Client: The target is acylphosphatase, with this sequence: MSLRAVEYEVHGIVQGVWFRAHTQDKARQLGVVGWVMNTSQGTVKGEVQGRDAAVEEMKDWLATKGSPHSVIERCEFRNERELEALEYSSFSTKRR

The starting antibody Fv is: VH: QVQLVQSGAEVKKPGASVKVSCKAFGYTFTKYFIHWVRQAPGQGLEWVGWIYPNSGKTRYAQKFQGRVTMTRDTSISTAYMELSRLRSDDTAVYYCARWDDDYGDTDKDYWGQGTMVTVSS VL: DIQMTQSPSSVSASVGDRVTIACQASQSISDFGNWYQQRPGKAPQLLIYKASNLQSGVPSRFSGSGSGTDFTLTINSLQPEDFATYYCQQLYGRSMTFGGGTKLEIK

Modelled complex:
């Protein structure tokens, strides 16, 4: 079983729409770990870690769906890498 | 410190339009959604829609699609809601609100004082 | 749209009583439900967010519970200022619908 990590940043109307709470809920459904936060630039960023299939599904959700009231203009992924072990124990919301 | 101040009461005839204003004080207007909620006399709360002042993007409840237009003027920190083709059942208090999207951490909900719109036949 | 069915529509109670108000969503909303209090002549105020969390400044006699479709608001040891109308709200769907309200009146 291969574990992966990816960092992400979501652009668009993604703050003020409960995006972070919905991201955490989706992460729980998929069994992935990591974190999500709002940025001062008006974007949402974080990291996702988990099994290959779960991470790919989380990436798709972040890029194409998001919270019900969000409008996603683009989603950037970077620093995608294989892991030997998960680096987080849960999926957390970070505050600014 | 944060305050939303709405325009005064309006009396309209059926078929007319009304435009309610909501001026924001004490925060960066463009960083927060403005929601509009109405309440008919003796009735419950009904979400009308939101506007995001930064972009001007809107979303309306299906019931109001085609009759409501939400706009803003960022230079005076003011949001507007216009409802057209008024009917007597549009008689209500119309509220603007800034809701906490961080789920209760450091911010609060702020509501305007309400604007009574009366549509008399 | 997701319908929020609130019950009862009114409750008559005395200071010191315990009151429970229920709300049912027409489909699962996970824990994305809020409760509002509205005093006569005033704008609504957020009371409970994300099903069970008290908003800052809300007395601990208020509590919320639920997930999925069934949600409750409980008020322990009613105070005079608690006589108001209470609304549930869902934030899961494309519209942010409210329940019909529960008017809490003094007996």
């Amino acid at each position: 079983m291969s574990l992966r990590a990816v960092e992400y940043e979501v652009h668009g109307i993604v703050q003020g729409v409960w995006f972070r709470a919905h991201t955490q809920d989706k992460a729980r459904q998929l069994g992935v770990v990591g974190w999500v936060m709002n940025t001062s630039q008006g974007t949402v960023k974080g990291e996702v870690q988990g099994r290959d299939a779960a991470v790919e599904e989380m990436k798709d959700w972040l890029a194409t769906k998001g919270s019900p009231h969000s409008v996603i203009e683009r989603c950037e992924f970077r620093n995608e890498r294989e892991l030997e072990a998960l680096e987080y124990s849960s999926f957390s919301t970070k505050r600014r | 410190q944060v305050q939303l101040v709405q325009s005064g009461a309006e009396v309209k005839k059926p078929g007319a339009s009304v435009k309610v204003s909501c001026k924001a004080f004490g925060y960066t207007f463009t960083k927060y959604f403005i929601h509009w909620v109405r309440q008919a006399p003796g009735q419950g709360l009904e979400w009308v829609g939101w506007i995001y002042p930064n972009s001007g993007k809107t979303r309306y409840a299906q019931k109001f699609q085609g009759r409501v237009t939400m706009t803003r003027d960022t230079s005076i920190s003011t949001a507007y809601m216009e409802l057209s083709r008024l009917r007597s059942d549009d008689t209500a208090v119309y509220y603007c609100a800034r809701w906490d999207d961080d789920y209760g951490d450091t911010d609060k909900d702020y509501w305007g004082q309400g604007t009574m719109v009366t549509v008399s036949s | 749209d997701i319908q929020m069915t609130q019950s009862p529509s009114s409750v008559s109670a005395s200071v010191g009583d315990r009151v429970t108000i229920a709300c049912q969503a027409s489909q699962s909303i996970s824990d994305f439900g809020n409760w509002y209090q509205q005093r006569p002549g005033k704008a609504p105020q957020l009371l409970i967010y994300k099903a069970s969390n008290l908003q800052s400044g809300v007395p601990s006699r208020f509590s919320g519970s639920g997930s999925g479709t069934d949600f409750t608001l409980t008020i322990n040891s009613l105070q005079p200022e608690d006589f108001a109308t209470y609304y549930c709200q869902q934030l899961y769907g494309r519209s942010m619908t409210f329940g019909g309200g529960t008017k809490l009146e003094i007996k």

Consultant: Every structure and every effect on binding described here comes from computer modelling and scoring of the interface, not from measurement.

Client: Numbering each chain sequentially, what happens with D to P at position 101 of VH and L to F at position 91 of VL?

Consultant: The rank is about the same, so the start remains the incumbent. Proline keeps contact with target G16 but loses aspartate's hydrogen bond to that backbone and its contact with target W18. VL F91 meets W18 as leucine did. New links, from VH D102 to target N38 and VH D105 to target R20, may compensate.

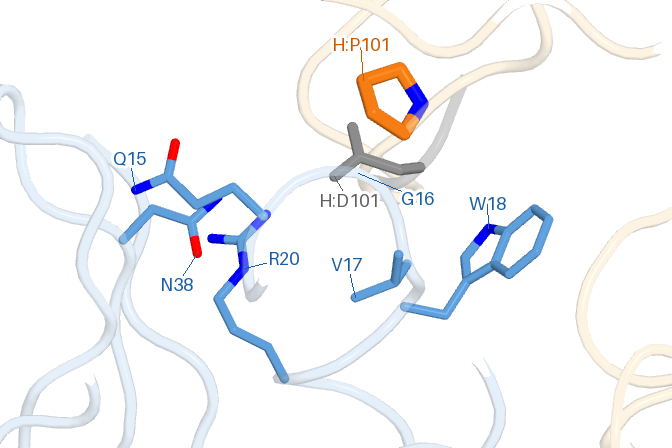
D to P at VH position 101 near target G16, W18 and R20, with the old side chain gray, the new one orange and target residues blue. Dashes in these pictures mark polar contacts in a single prediction; the text goes by what most predictions agree on, which may be fewer bonds.

Client: And D to E at position 102 of VH?

Consultant: The modelled interaction holds level. The longer acid keeps the salt bridge to target R20 and reaches far enough to hydrogen-bond with target N38 and the G16 backbone. VH D101 loses its own bond to G16, so contacts seem redistributed without net benefit.

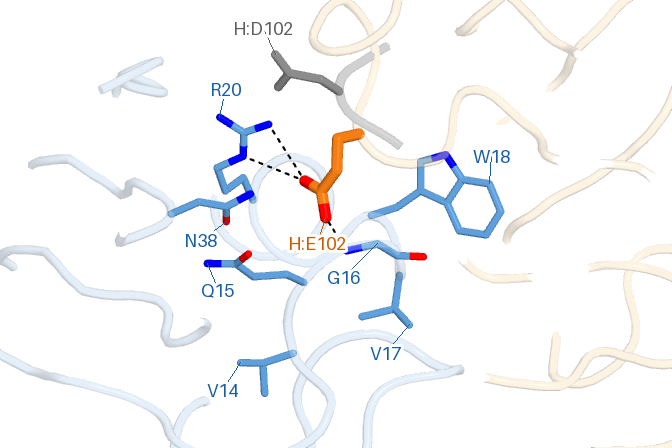
D to E at VH position 102, with target G16, R20 and N38.

Client: What about Y to L at position 92 with M to T at position 96, both in VL?

Consultant: The modelled interface deteriorates sharply. In the incumbent, VL Y92 rests against target H22, and VL M96 touches target W18 and H69. Short, polar threonine may be unable to span those two rings, but the variant has no reliable pose, and neither edit can be blamed alone.

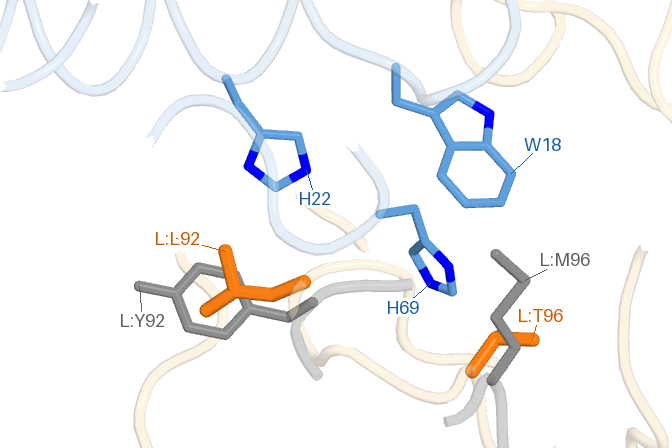
Y to L at VL position 92 and M to T at VL position 96, with target W18, H22 and H69.

Client: How does S to Y at position 95 of VL fare?

Consultant: It ties with the incumbent. This CDR-L3 serine only grazes target H69, and tyrosine finds no lasting contact, so the added ring apparently has nothing to work with.

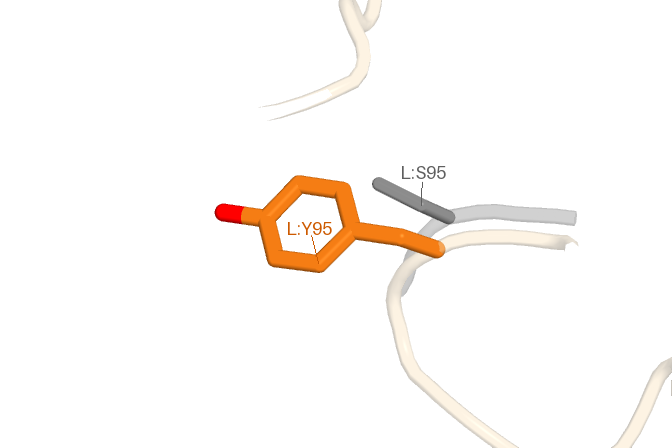
S to Y at VL position 95, with no target residue near enough to draw.

Client: And H to F at position 35 of VH?

Consultant: The score hardly moves. Phenylalanine in CDR-H1 lies against target W18, which histidine only brushed, while VL Y92 loses contact with target H22. The start is still the incumbent.

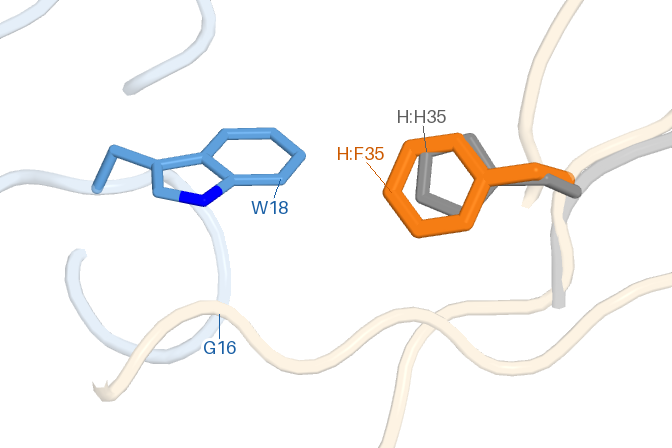
H to F at VH position 35, with target G16 and W18.

Client: The next step pairs D to G at position 102 with D to I at position 105, both in VH.

Consultant: The modelled interaction gets weaker. These CDR-H3 aspartates form salt bridges with target R20 and R95 respectively, and neither replacement is charged. Losing both acids beside a basic surface is a plausible cause, though the new pose is too uncertain to read.

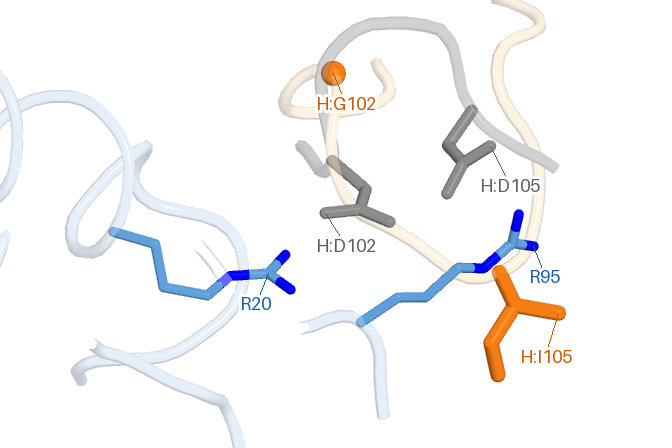
D to G at VH position 102 and D to I at VH position 105, with target R20 and R95.

Client: What does G to S at position 93 of VL do?

Consultant: It ranks higher and becomes the incumbent. Glycine's backbone bond to target H69 goes, and serine only skims target P68 and H69. Its neighbours gain, however: the VL L91 backbone hydrogen-bonds to target H22, and VL R94 to the P68 backbone. VH H35 also meets target W18. Serine is less flexible than glycine and may settle CDR-L3 into a more suitable shape.

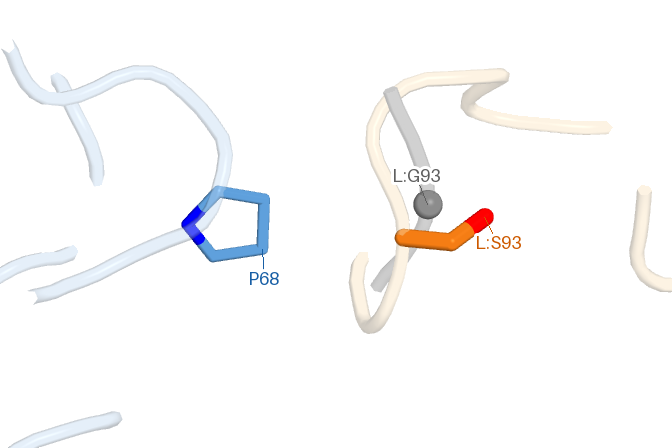
G to S at VL position 93, with target P68.

Client: In VH, what about D to N at position 101 with Y to P at position 103?

Consultant: The pair is neither superior nor inferior by the score, and is not kept. Asparagine still touches target G16 but drops the hydrogen bond, while VH D102 picks up bonds to the target G16 and V17 backbone, perhaps covering the loss. Proline contacts target W18, whereas tyrosine met target A21.

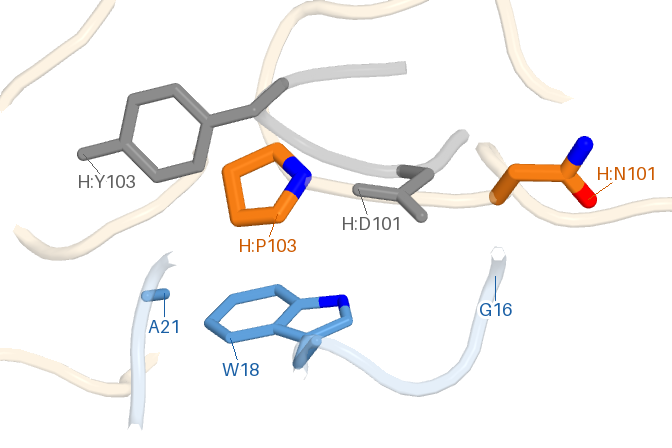
D to N at VH position 101 and Y to P at VH position 103, with target G16, W18 and A21 and the old binder laid onto the new pose.

Client: And at the same VH sites, D to Y at position 101 with Y to W at position 103?

Consultant: The rank is essentially unchanged. Tyrosine gives up the hydrogen bond to target G16 but lies along G16, V17 and W18, and tryptophan covers target W18 as well as A21. Meanwhile VH H35, VH W99 and VL M96 lose W18, so the larger rings seem to trade one set of contacts for another.

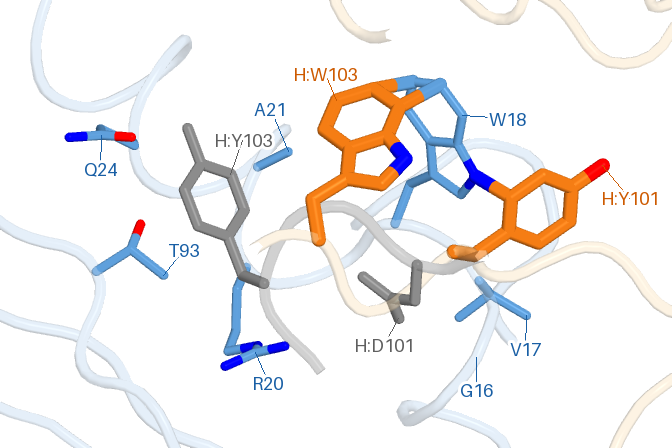
D to Y at VH position 101 and Y to W at VH position 103, with target G16, V17, W18 and A21.

Client: What follows from F to Y at position 33 of VH?

Consultant: The design is inferior by the score. Phenylalanine in CDR-H1 sits against target I13, G16 and V17. Tyrosine adds a hydrogen bond to the target Q15 backbone but loses I13, and VH D101 loses its bond to G16. Accommodating the hydroxyl in this largely nonpolar spot may cost more than the new bond returns.

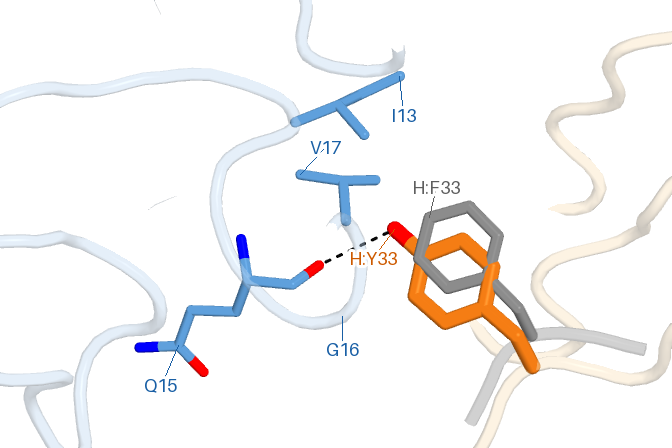
F to Y at VH position 33, with target I13, Q15, G16 and V17.

Client: And T to V at position 106 of VH?

Consultant: The modelled interaction stays much as it was. Neither residue makes lasting contact with the target, which fits the indifference to swapping a hydroxyl for a methyl. The incumbent stands.

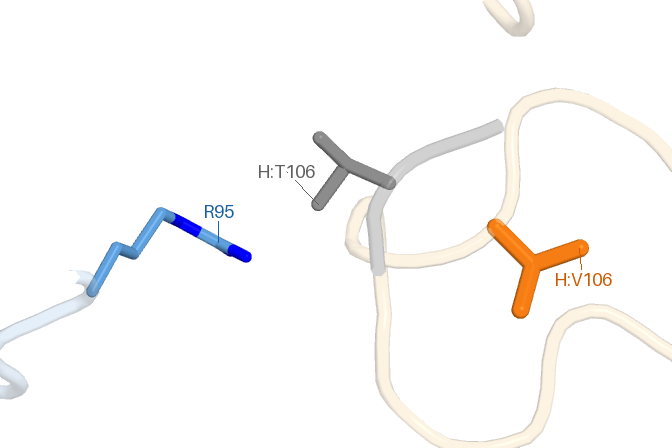
T to V at VH position 106, with target R95.

Client: How about K to V at position 57 with D to W at position 105, both in VH?

Consultant: The modelled interface improves, and both edits join VL S93 in the incumbent. Valine in CDR-H2 contacts target I13 as lysine did, but brings no charge to that hydrophobic side chain. Aspartate was only brushing target R96, whereas tryptophan lies against target R95. The VH D101 backbone also gains a bond to target R20. This step alone cannot divide the credit.

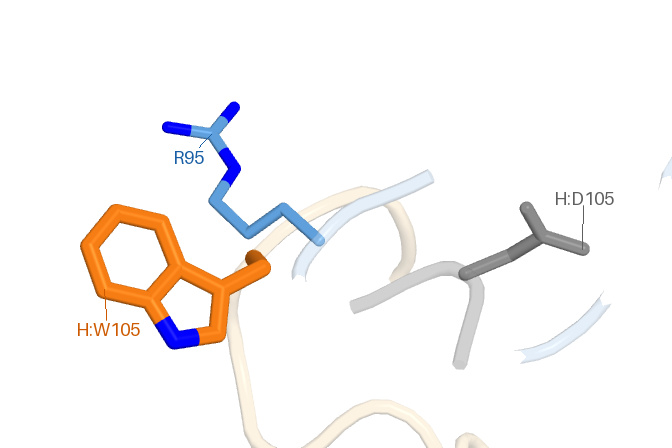
D to W at VH position 105, with target R95 and the old binder laid onto the new pose.

Client: In VL, what about R to P at position 94 with M to L at position 96?

Consultant: That ranks far lower, and the pose shifts. Proline keeps the backbone bond to target H69 but cannot donate arginine's hydrogen bond to the target P68 backbone. Leucine loses methionine's contact with target W18 and scarcely reaches H69, while VH H35 and W99 also leave W18. Both steps replacing VL M96 fare badly, which suggests it matters, although each includes another edit.

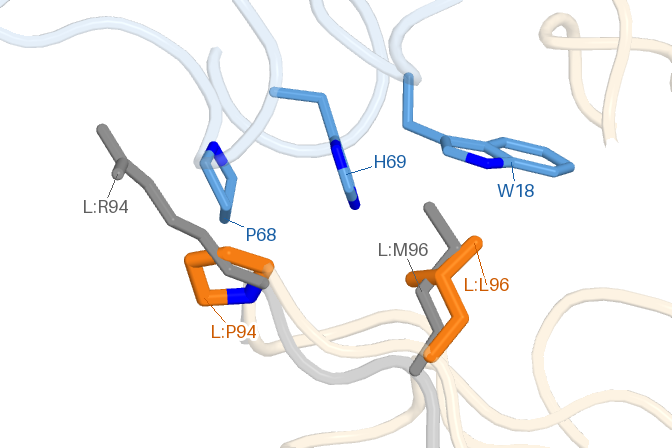
R to P at VL position 94 and M to L at VL position 96, with target W18, P68 and H69.

Client: What does D to I at position 100 of VH give?

Consultant: A weaker modelled interaction. Either residue only grazes target W18, so direct contacts do not explain it. The edit may reshape CDR-H3: VH D102 gains contacts with target W18 and R20, but VH H35 and W99 lose W18, and VH D101 loses its backbone bond to R20.

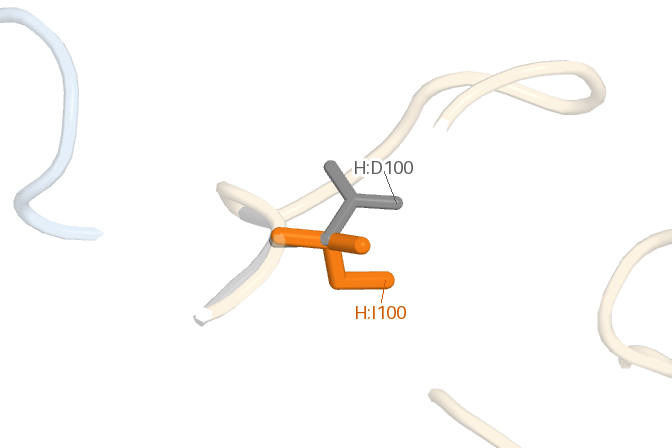
D to I at VH position 100, with no target residue near enough to draw.

Client: And F to L at position 33 of VH?

Consultant: The modelled interaction gets stronger, making this the incumbent. Leucine retains only target V17 from phenylalanine's contacts with I13, G16 and V17, so added packing is not the reason. Given the tyrosine result, a smaller nonpolar side chain may leave VH D101 more room to engage this target loop.

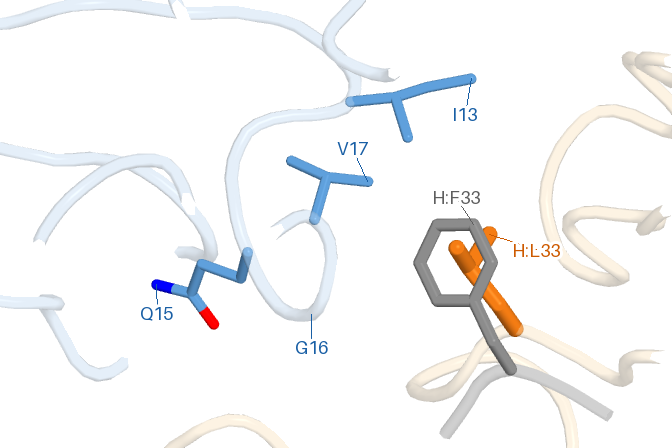
F to L at VH position 33, with target I13, G16 and V17.

Client: What happens with W to T at position 50 and D to E at position 101, both in VH?

Consultant: The modelled interface deteriorates. Threonine still touches target H69 but lacks tryptophan's hydrogen bond to it. In the incumbent, VH D101 bonds to the backbone of target G16, V17 and W18 and forms a salt bridge with target R20. Glutamate merely rests against G16 and W18, perhaps too long for that arrangement. Either loss could be responsible.

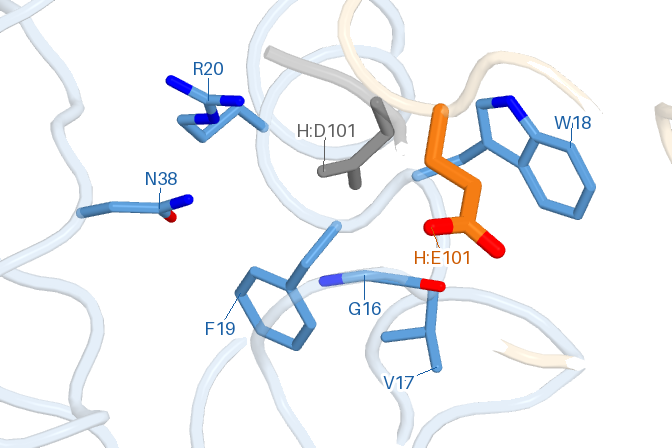
D to E at VH position 101, with target G16, V17, W18 and R20.

Client: And D to Y at position 101 of VH with Y to W at position 92 of VL?

Consultant: By the score, this is inferior. VL W92 makes firmer contact with target H22 than its predecessor, but VH Y101 touches only target W18 and forfeits aspartate's polar network. The same tyrosine was tolerated earlier with a different partner edit, when that network was less developed, so there may now be more to lose. The VL edit could also contribute.

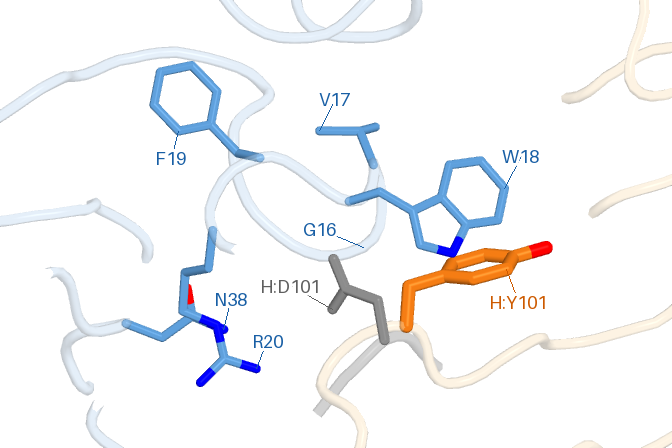
D to Y at VH position 101, with target G16, V17, W18 and R20.

Client: What about W to D at position 105 of VH?

Consultant: It ranks level, and the incumbent keeps tryptophan. Aspartate replaces the ring's packing against target R95 with a salt bridge, and both are familiar ways to engage arginine. Since this reversal costs little, VH V57 probably supplied the earlier paired gain, though the background has since changed.

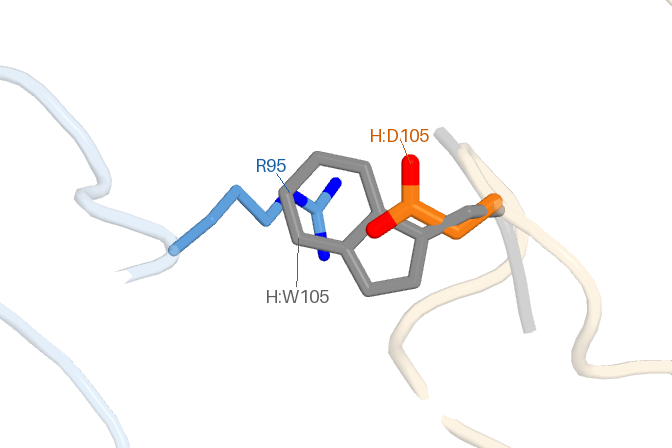
W to D at VH position 105, with target R95.

Client: Which design is best overall?

Consultant: The one carrying F to L at position 33, K to V at position 57 and D to W at position 105 in VH, plus G to S at position 93 in VL. It ranks far higher than the start, and its interface is predicted with confidence. Its sequence is: VH: QVQLVQSGAEVKKPGASVKVSCKAFGYTFTKYLIHWVRQAPGQGLEWVGWIYPNSGVTRYAQKFQGRVTMTRDTSISTAYMELSRLRSDDTAVYYCARWDDDYGWTDKDYWGQGTMVTVSS VL: DIQMTQSPSSVSASVGDRVTIACQASQSISDFGNWYQQRPGKAPQLLIYKASNLQSGVPSRFSGSGSGTDFTLTINSLQPEDFATYYCQQLYSRSMTFGGGTKLEIK

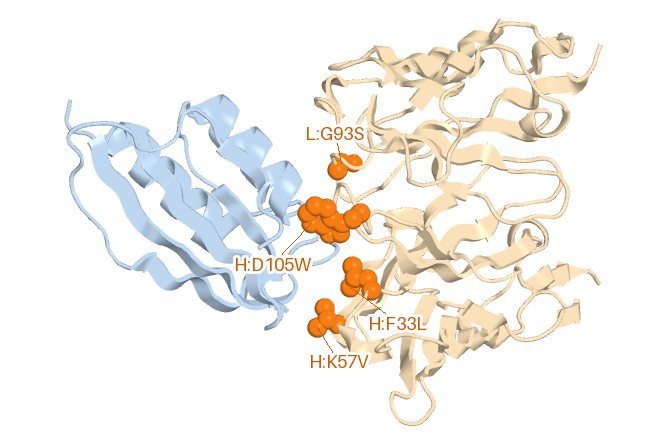
The whole final complex, with the target pale blue, the binder pale orange and side chains that differ from the start as orange spheres.

Client: So what does this target want from a binder?

Consultant: The predictions favor a short acid at VH position 101, bonding to the target backbone from G16 to W18 and sharing target R20 with VH D102. Nearby they prefer modest nonpolar side chains: VH L33 against target V17 and, probably, VH V57 against target I13. Target R95 accepts either tryptophan or aspartate at VH position 105.

Around target P68 and H69, the favored design places VH W47, W50 and R59 with VL R94 and M96, while serine at VL position 93 seems to help indirectly. VH Y103 and VL L91 cover target W18, and VL F32 lies along the target helix at A21, H22 and D25.

The predictions disfavor tyrosine at VH position 33 and isoleucine at VH position 100. With less certainty, because the edits came in pairs, they also argue against removing the acids at VH positions 102 and 105 together, replacing VL M96, or disturbing VH W50 and D101 once their hydrogen bonds are fully in place.